Q: What is the target, and where does the antibody sit on it?

A: It is a cAMP-binding protein from Vibrionaceae, or possibly one domain of it. The modelled site is mostly helical, with some strand and loop residues, and mixes charged and nonpolar surface.

Q: The target sequence is: MKEALDHFLQQLGATSEQAHHISEQAKLLELPTRHILLNQGEYSEHCFFLLDGICHACYLTEDGNQFSKEFYWDQDVLLGFESLITHQASPFLLETLSACQLLSLPIQLLQEWREQNNPLYIKLVERQLIYKEQKERFMLMHTPEERFKLFSENFPALLERITDYQLASYLGISPISLSRIKKRINEK

The starting antibody Fv is: VH: EVQLVQSGAEVKKPGSSVKVSCKASGGFVKVAVVSWVRQAPGQGLEWMGVIIVVLGETNYAQKFQGRVTITADESTSTAYMELSSLRSEDTAVYYCARGTGGWIIDYIYYWGQGTLVTVSS VL: NFMLTQPHSVSESPGKTVTISCTRSSGSIRSAKVQWYQQRPGSAPTTVIYENNRRPSGVPDRFSGSIDSSSNSASLTISGLKTEDEADYYCQSFDMSAREMVFGGGTKLTVL

Predicted starting complex, target first:
Amino acid sequence: MKEALDHFLQQLGATSEQAHHISEQAKLLELPTRHILLNQGEYSEHCFFLLDGICHACYLTEDGNQFSKEFYWDQDVLLGFESLITHQASPFLLETLSACQLLSLPIQLLQEWREQNNPLYIKLVERQLIYKEQKERFMLMHTPEERFKLFSENFPALLERITDYQLASYLGISPISLSRIKKRINEK
Amino acid sequence: EVQLVQSGAEVKKPGSSVKVSCKASGGFVKVAVVSWVRQAPGQGLEWMGVIIVVLGETNYAQKFQGRVTITADESTSTAYMELSSLRSEDTAVYYCARGTGGWIIDYIYYWGQGTLVTVSS
Amino acid sequence: NFMLTQPHSVSESPGKTVTISCTRSSGSIRSAKVQWYQQRPGSAPTTVIYENNRRPSGVPDRFSGSIDSSSNSASLTISGLKTEDEADYYCQSFDMSAREMVFGGGTKLTVL
């Protein structure tokens, strides 16, 4: 279990000793689907490394509507970077969408890395920035049908594990539009 | 459907280098992880190394450390594997291989067609 | 630093079920996920199982993967065996410490 976090940290550039030391602090969580890891408006005391399962971040409106902003799956880090940086409460809810195995680490570890300009923190921020830039281009430069095709080619495992409702939300389209796209592609 | 298209077969002399290319026909997603695997005639599969394309980060099998260089060009959606100081034992089919999205280097989902490299005097 | 051991060959008749084993020499089989690749003669490998028991799109559900902690092994099971299933099959896992992929030696499946 902790070997996966050790591996991830070494990929970021940690030495074997650094990775082992950090991984020893991690606590295993086994959580059911729809478990809330962080409520909107709360301050997080932890970050998480997802070993197996799917999570999402979503915004809750005053009307009780949910808008999924992000999905996380195997070997993703679940961290509210905005809250960490600004010292504000979380602007989003973080929730499991399947049964999950996660490793929990105290948020103070990340805060110390940030304060000390630790290369591991810098690498995490750079990966998040690259992902956000790619997602923005994905949404702006592609039609809904192109977005579905690109997602299917690059995240085939995730397609098998999420609902059409969740996928439509991620692609920024209605479930009806997604259904029509799938039908058109299957008819070709 | 993702297709990985590799460069053609090569015949090389001992002591030279070979550089095999691998292009994704639908383009690389920038989070792609590309591995290189070879297979000598009548033998099993042997992992050589991996690149996380967008980061340019590599990891090489111990056996090939110092002889293999894996690179990528995001603008052309092409990965490269270069093997130097070739020996007759390096005669093999060389495959590029890709995981799914994310930065997971642990497994292969898509395979290229293979490139035969023959090393003979 | 572990090895994955597979039988050199297995054979079975069309319509039957075959199981190919993959035994890990040291450390737990559950330390990393196990993959299975099919390679027909003269062709590139294709992935038939990843992450222990998941099938890529297009792989028939008669292919299944499993893990057995007591024997420290993974298994590929092919039911309803067809002549086109005749191929070499390789298991693969990941050495988290060495950060390398580890392949089994391969199993030649003959369909008689």

Numbering runs sequentially along each chain. What evidence are the comparisons based on?

A: The structures and binding outcomes are all predictions, with no measured affinities behind them.

Q: How does the design with heavy-chain G102E, in CDR-H3, compare with the start?

A: Predicted binding is far weaker. The glycine only grazes target Phe155, and with glutamate the antibody cannot be placed reliably. The loop may need glycine's small size or flexibility, or may not tolerate a charge here. The start remains the running best.

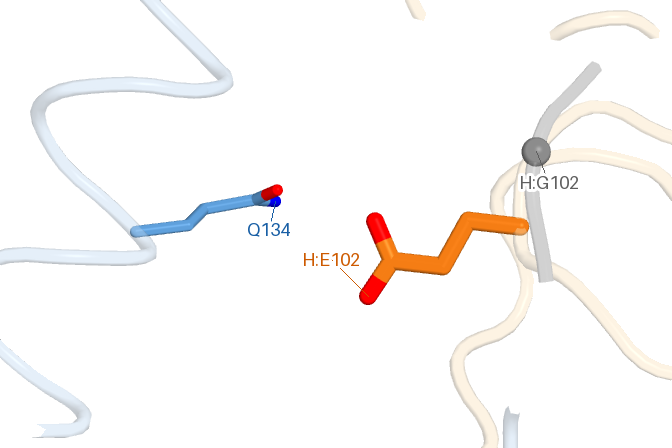
Heavy-chain G102E is laid onto the earlier design's pose near target Gln134, with the old residue gray, the new one orange and the target blue. Throughout, dashed lines are the polar contacts of just the one model drawn; a bond that most other predictions lack is treated as absent in the text.

Q: What about heavy-chain E57D, in CDR-H2?

A: It is predicted to be harmless but brings no gain, so it is not kept. Glutamate forms salt bridges with target Lys123 and Arg127, while the shorter aspartate holds no lasting contact. Those bridges seem to contribute little.

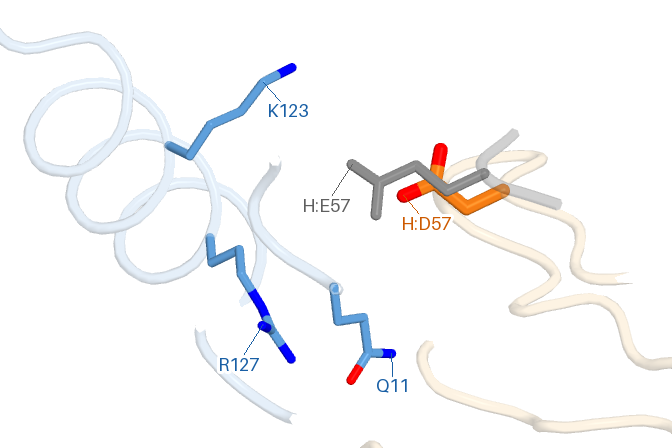
Heavy-chain E57D is shown with target Gln11, Lys123 and Arg127.

Q: And light-chain M96Y, in CDR-L3?

A: Predicted binding is stronger, and this becomes the running best. Methionine rests against target Glu3 and His7. Tyrosine keeps those contacts, adds target Ala4 and hydrogen-bonds to target Gln75. It probably suits this spot because its ring can cover the helix while its hydroxyl reaches a polar partner.

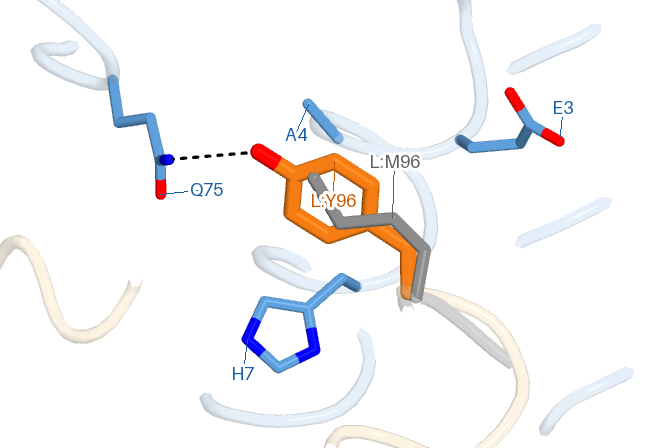
Light-chain M96Y is shown with target Glu3, Ala4, His7 and Gln75.

Q: What does heavy-chain K30F do in CDR-H1?

A: It makes predicted binding far stronger and is carried forward. Lysine puts a positive charge near target Arg137, whereas phenylalanine nestles against target Phe138, Asn154 and Phe155. The gain plausibly comes from removing repulsion and matching an aromatic patch. Heavy-chain Val29 also replaces heavy-chain Phe28 against target Leu150, while heavy-chain Leu55 and Glu57 lose their contacts with target Arg127.

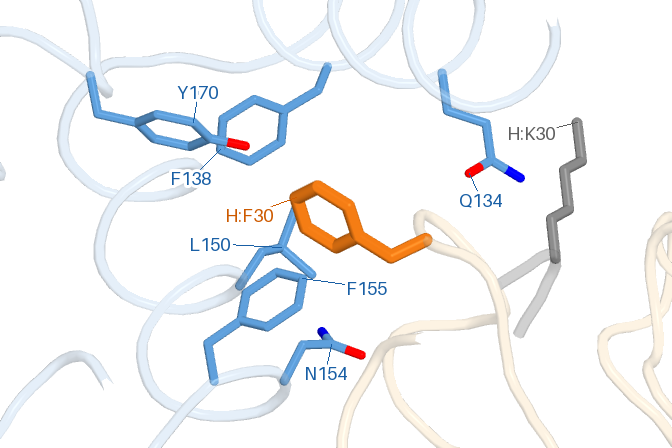
Heavy-chain K30F is shown with target Phe138, Asn154 and Phe155, with the old binder laid onto the new pose.

Q: How does heavy-chain I104N, in CDR-H3, fare?

A: Predicted binding is about the same, so isoleucine stays. It lies against target Asp74 and Gln75, while asparagine only brushes Gln75. A nonpolar side chain on these polar residues appears to be worth little.

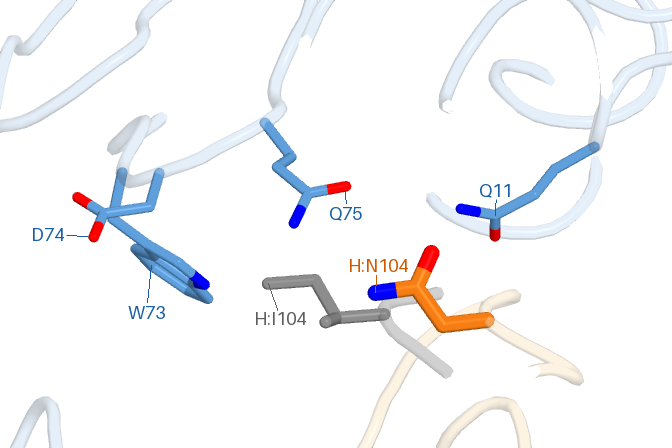
Heavy-chain I104N is shown with target Trp73, Asp74 and Gln75.

Q: And heavy-chain V29S, in CDR-H1?

A: The edit is predicted to be harmless, and the running best stands. Valine contacts target Phe138 and Leu150, while the smaller, polar serine just skims target Gln134 and Leu150. This piece of nonpolar packing looks dispensable.

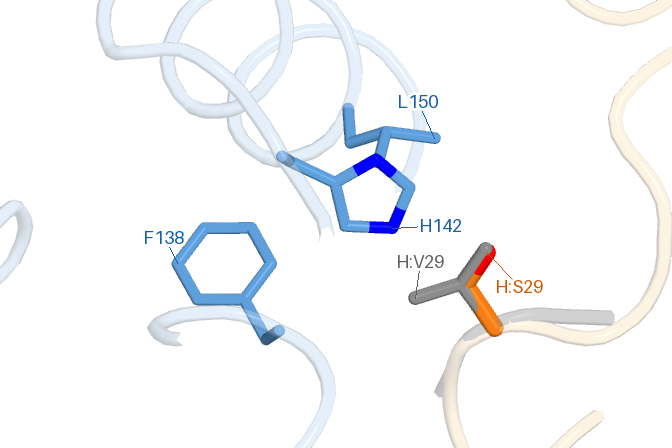
Heavy-chain V29S is shown with target Phe138, His142 and Leu150.

Q: What happens with heavy-chain T100P, in CDR-H3?

A: It is predicted to be helpful and joins the running best. Threonine leans on target Pro156, whereas proline makes a backbone hydrogen bond with target Ala157. Heavy-chain Phe30 gains contact with target Tyr131 and Gln134, and heavy-chain Ile104 with target Trp73. Hydrogen bonds are lost from heavy-chain Gly101 to target Asn154 and from heavy-chain Tyr110 to target Glu153. Proline restricts the backbone, so the benefit may come from reseating the loop.

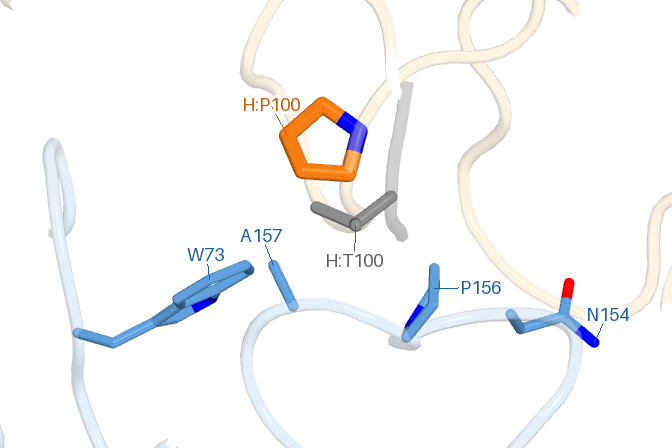
Heavy-chain T100P is shown with target Trp73, Asn154, Pro156 and Ala157.

Q: With that proline in place, what does heavy-chain I104N do?

A: Predicted binding again hardly changes, and the edit is left out. Isoleucine's packing against target Trp73 gives way to faint contact with target Asp74 and Gln75. Among other shifts, heavy-chain Phe30 reaches target Lys135, and heavy-chain Pro100 loses its bond to target Ala157. Gains and losses may cancel.

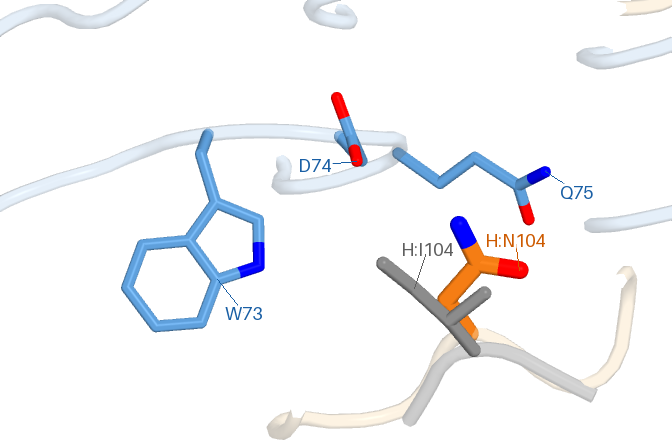
Heavy-chain I104N is shown beside target Trp73, Asp74 and Gln75.

Q: What about heavy-chain Y110F, in CDR-H3?

A: It is predicted to be harmless, without displacing the running best. Either ring sits against target Pro156, so the tyrosine hydroxyl seems unnecessary in this design.

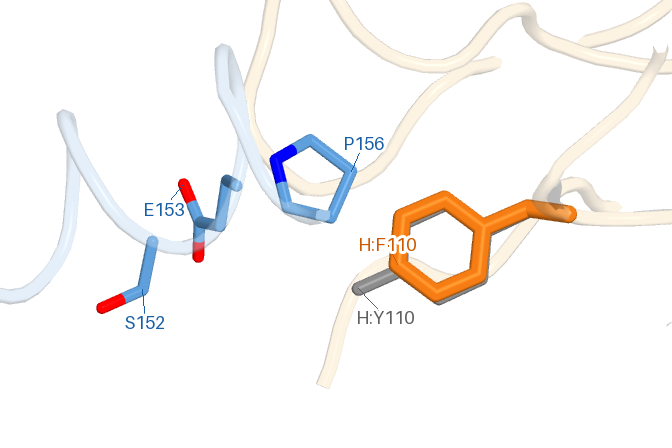
Heavy-chain Y110F is shown with target Ser152, Glu153 and Pro156.

Q: And light-chain S57R, in CDR-L2?

A: Predicted binding stays level, and serine is retained. Both residues hydrogen-bond to target Glu160 through their backbone, which may explain the indifference to the side chain. Arginine forms no salt bridge despite the nearby acid.

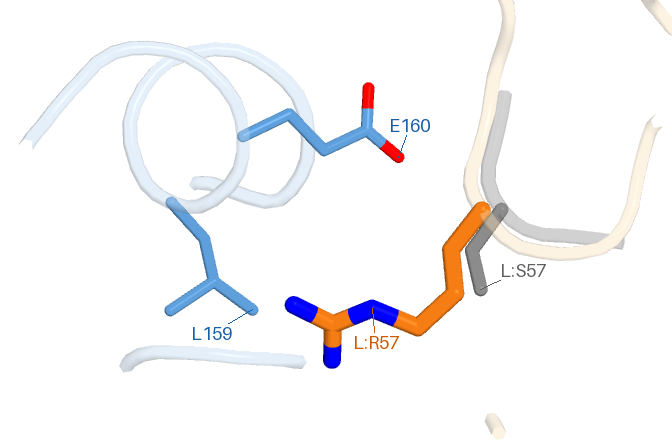
Light-chain S57R is shown with target Leu159 and Glu160.

Q: How does light-chain S31Y, in CDR-L1, compare?

A: Predicted binding is much the same, so it is not adopted. Serine lightly touches target Met1 and Glu3. Tyrosine settles against target Met1 and Gln101, and light-chain Arg99 gains a hydrogen bond to target His7. The contacts do not explain why this brings no benefit.

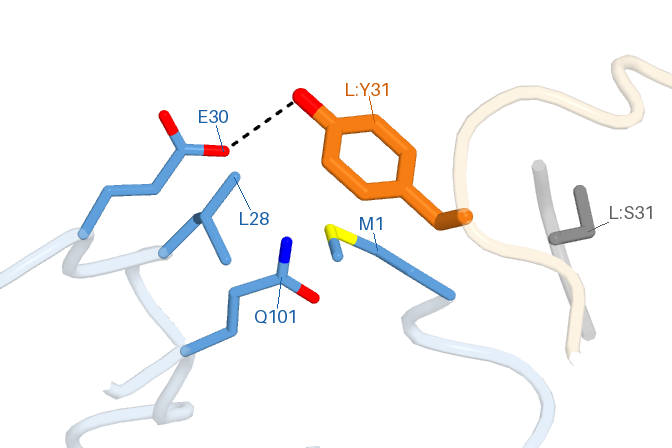
Light-chain S31Y is shown with target Met1 and Gln101, with the old binder laid onto the new pose.

Q: What does heavy-chain G99W do in CDR-H3?

A: It is predicted to be harmless, and the running best is unchanged. Glycine grazes target Pro156, and tryptophan finds no steady partner. Its neighbours adjust: heavy-chain Pro100 trades its bond to target Ala157 for packing against target Asn154 and Pro156, and heavy-chain Gly101 regains its bond to Asn154. The loop seems to absorb the bulk without using it.

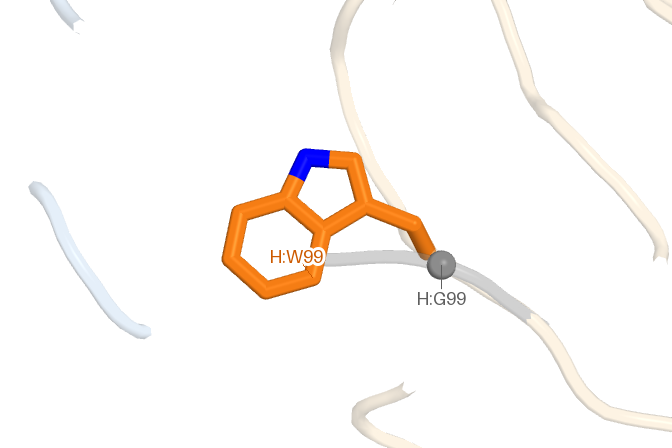
Heavy-chain G99W is shown, with no target residue close enough to draw.

Q: And heavy-chain G26N, in CDR-H1?

A: Predicted binding is essentially unchanged, so glycine stays. It makes only glancing contact with target Leu150, Glu153 and Asn154, while asparagine touches and hydrogen-bonds to Glu153. That bond may merely repay the cost of taking polar groups out of water.

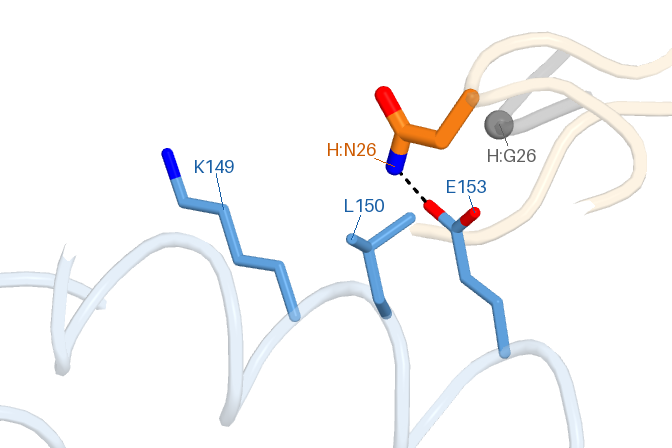
Heavy-chain G26N is shown with target Lys149, Leu150 and Glu153.

Q: What about heavy-chain P100A/I104N/Y110K in CDR-H3, together with light-chain R99S in CDR-L3?

A: The combination gives stronger predicted binding and becomes the running best. Heavy-chain Ala100 rests on target Trp73 in place of proline's bond to target Ala157. Heavy-chain Asn104 gives up isoleucine's contact with Trp73, lies against target Asp74 and Gln75, and hydrogen-bonds to Asp74. Heavy-chain Lys110 loses tyrosine's contact with target Pro156 and finds no steady replacement. Light-chain Ser99 hydrogen-bonds to target His7, where arginine lay against target His7 and Gln10.

Elsewhere, new hydrogen bonds link heavy-chain Tyr107 to target Asp74 and heavy-chain Gly26 to target Asn154, while light-chain Lys33 loses a salt bridge to Asp74. A better polar fit around that aspartate may explain the gain, but no single edit can take the credit. Heavy-chain I104N alone makes no clear difference in either earlier design.

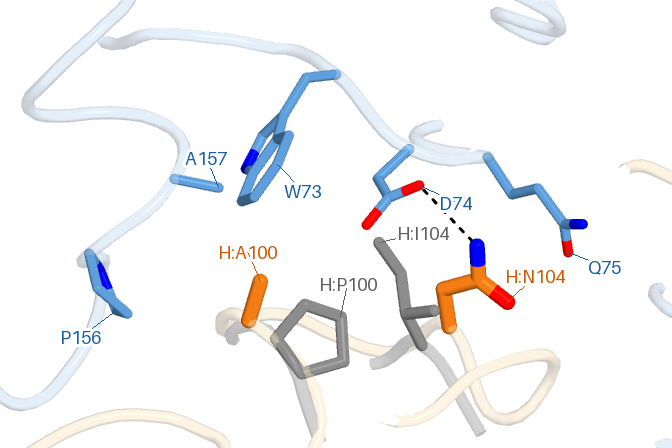
Heavy-chain P100A/I104N is shown with target Trp73, Asp74, Gln75, Pro156 and Ala157.

Q: How does heavy-chain F30L, in CDR-H1, fare?

A: It is predicted to be harmless, though phenylalanine is retained. Leucine keeps the contacts with target Tyr131, Lys135 and Phe155, drops target Phe138 and Asn154, and adds target Gln134. Heavy-chain Val29 picks up Asn154. Taken with the lysine result, this suggests the position needs nonpolar bulk, which does not have to be aromatic.

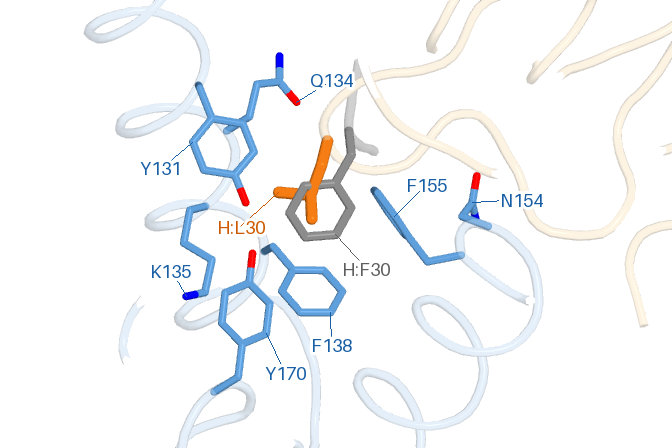
Heavy-chain F30L is shown with target Tyr131, Gln134, Lys135, Phe138, Asn154 and Phe155.

Q: And heavy-chain R98S, in CDR-H3?

A: Predicted binding is about equal, and arginine stays. Serine loses arginine's hydrogen bond to target Asn154 and has no stable target contact. Heavy-chain Gly26 also loses its bond to that asparagine, so neither bond appears essential.

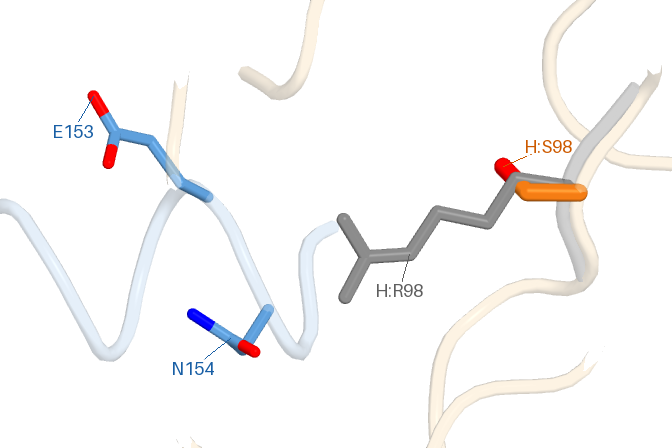
Heavy-chain R98S is shown with target Glu153 and Asn154.

Q: Which design is best overall?

A: The one carrying heavy-chain K30F/T100A/I104N/Y110K and light-chain M96Y/R99S. Its predicted binding is far stronger than the start's, and its interface is modelled with confidence.

Its sequence is: VH: EVQLVQSGAEVKKPGSSVKVSCKASGGFVFVAVVSWVRQAPGQGLEWMGVIIVVLGETNYAQKFQGRVTITADESTSTAYMELSSLRSEDTAVYYCARGAGGWNIDYIYKWGQGTLVTVSS VL: NFMLTQPHSVSESPGKTVTISCTRSSGSIRSAKVQWYQQRPGSAPTTVIYENNRRPSGVPDRFSGSIDSSSNSASLTISGLKTEDEADYYCQSFDYSASEMVFGGGTKLTVL

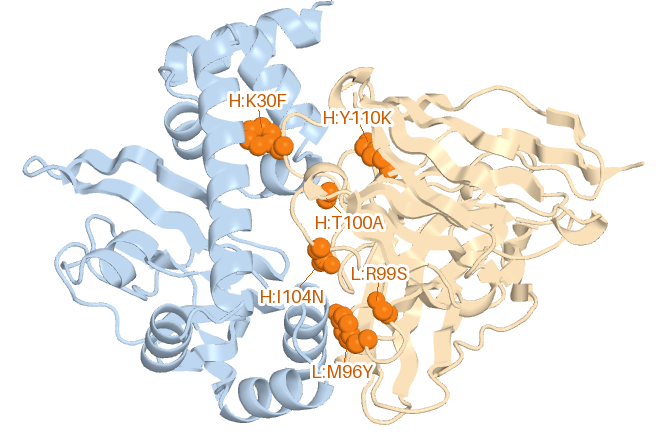
The whole final complex is shown with the target pale blue, the binder pale orange and the side chains that differ from the start as orange spheres.

Q: What does this target want from a binder?

A: The predictions most clearly favor a bulky nonpolar residue at heavy-chain position 30, either phenylalanine or leucine, against the patch around target Tyr131 and Phe155. They also favor tyrosine at light-chain position 96, where it covers the helix bearing target His7 and hydrogen-bonds to target Gln75.

In CDR-H3, they prefer proline to threonine at heavy-chain position 100. Better still is the combination of heavy-chain Ala100, Asn104 and Lys110 with light-chain Ser99, which places a small side chain on target Trp73 and a polar one at target Asp74.

Extra contacts at heavy-chain position 26 or light-chain position 31 bring no predicted gain, and the polar contacts of heavy-chain Glu57 and Arg98 look optional. The predictions argue against lysine at heavy-chain position 30, near target Arg137, and against glutamate at heavy-chain position 102, where glycine is the safer choice.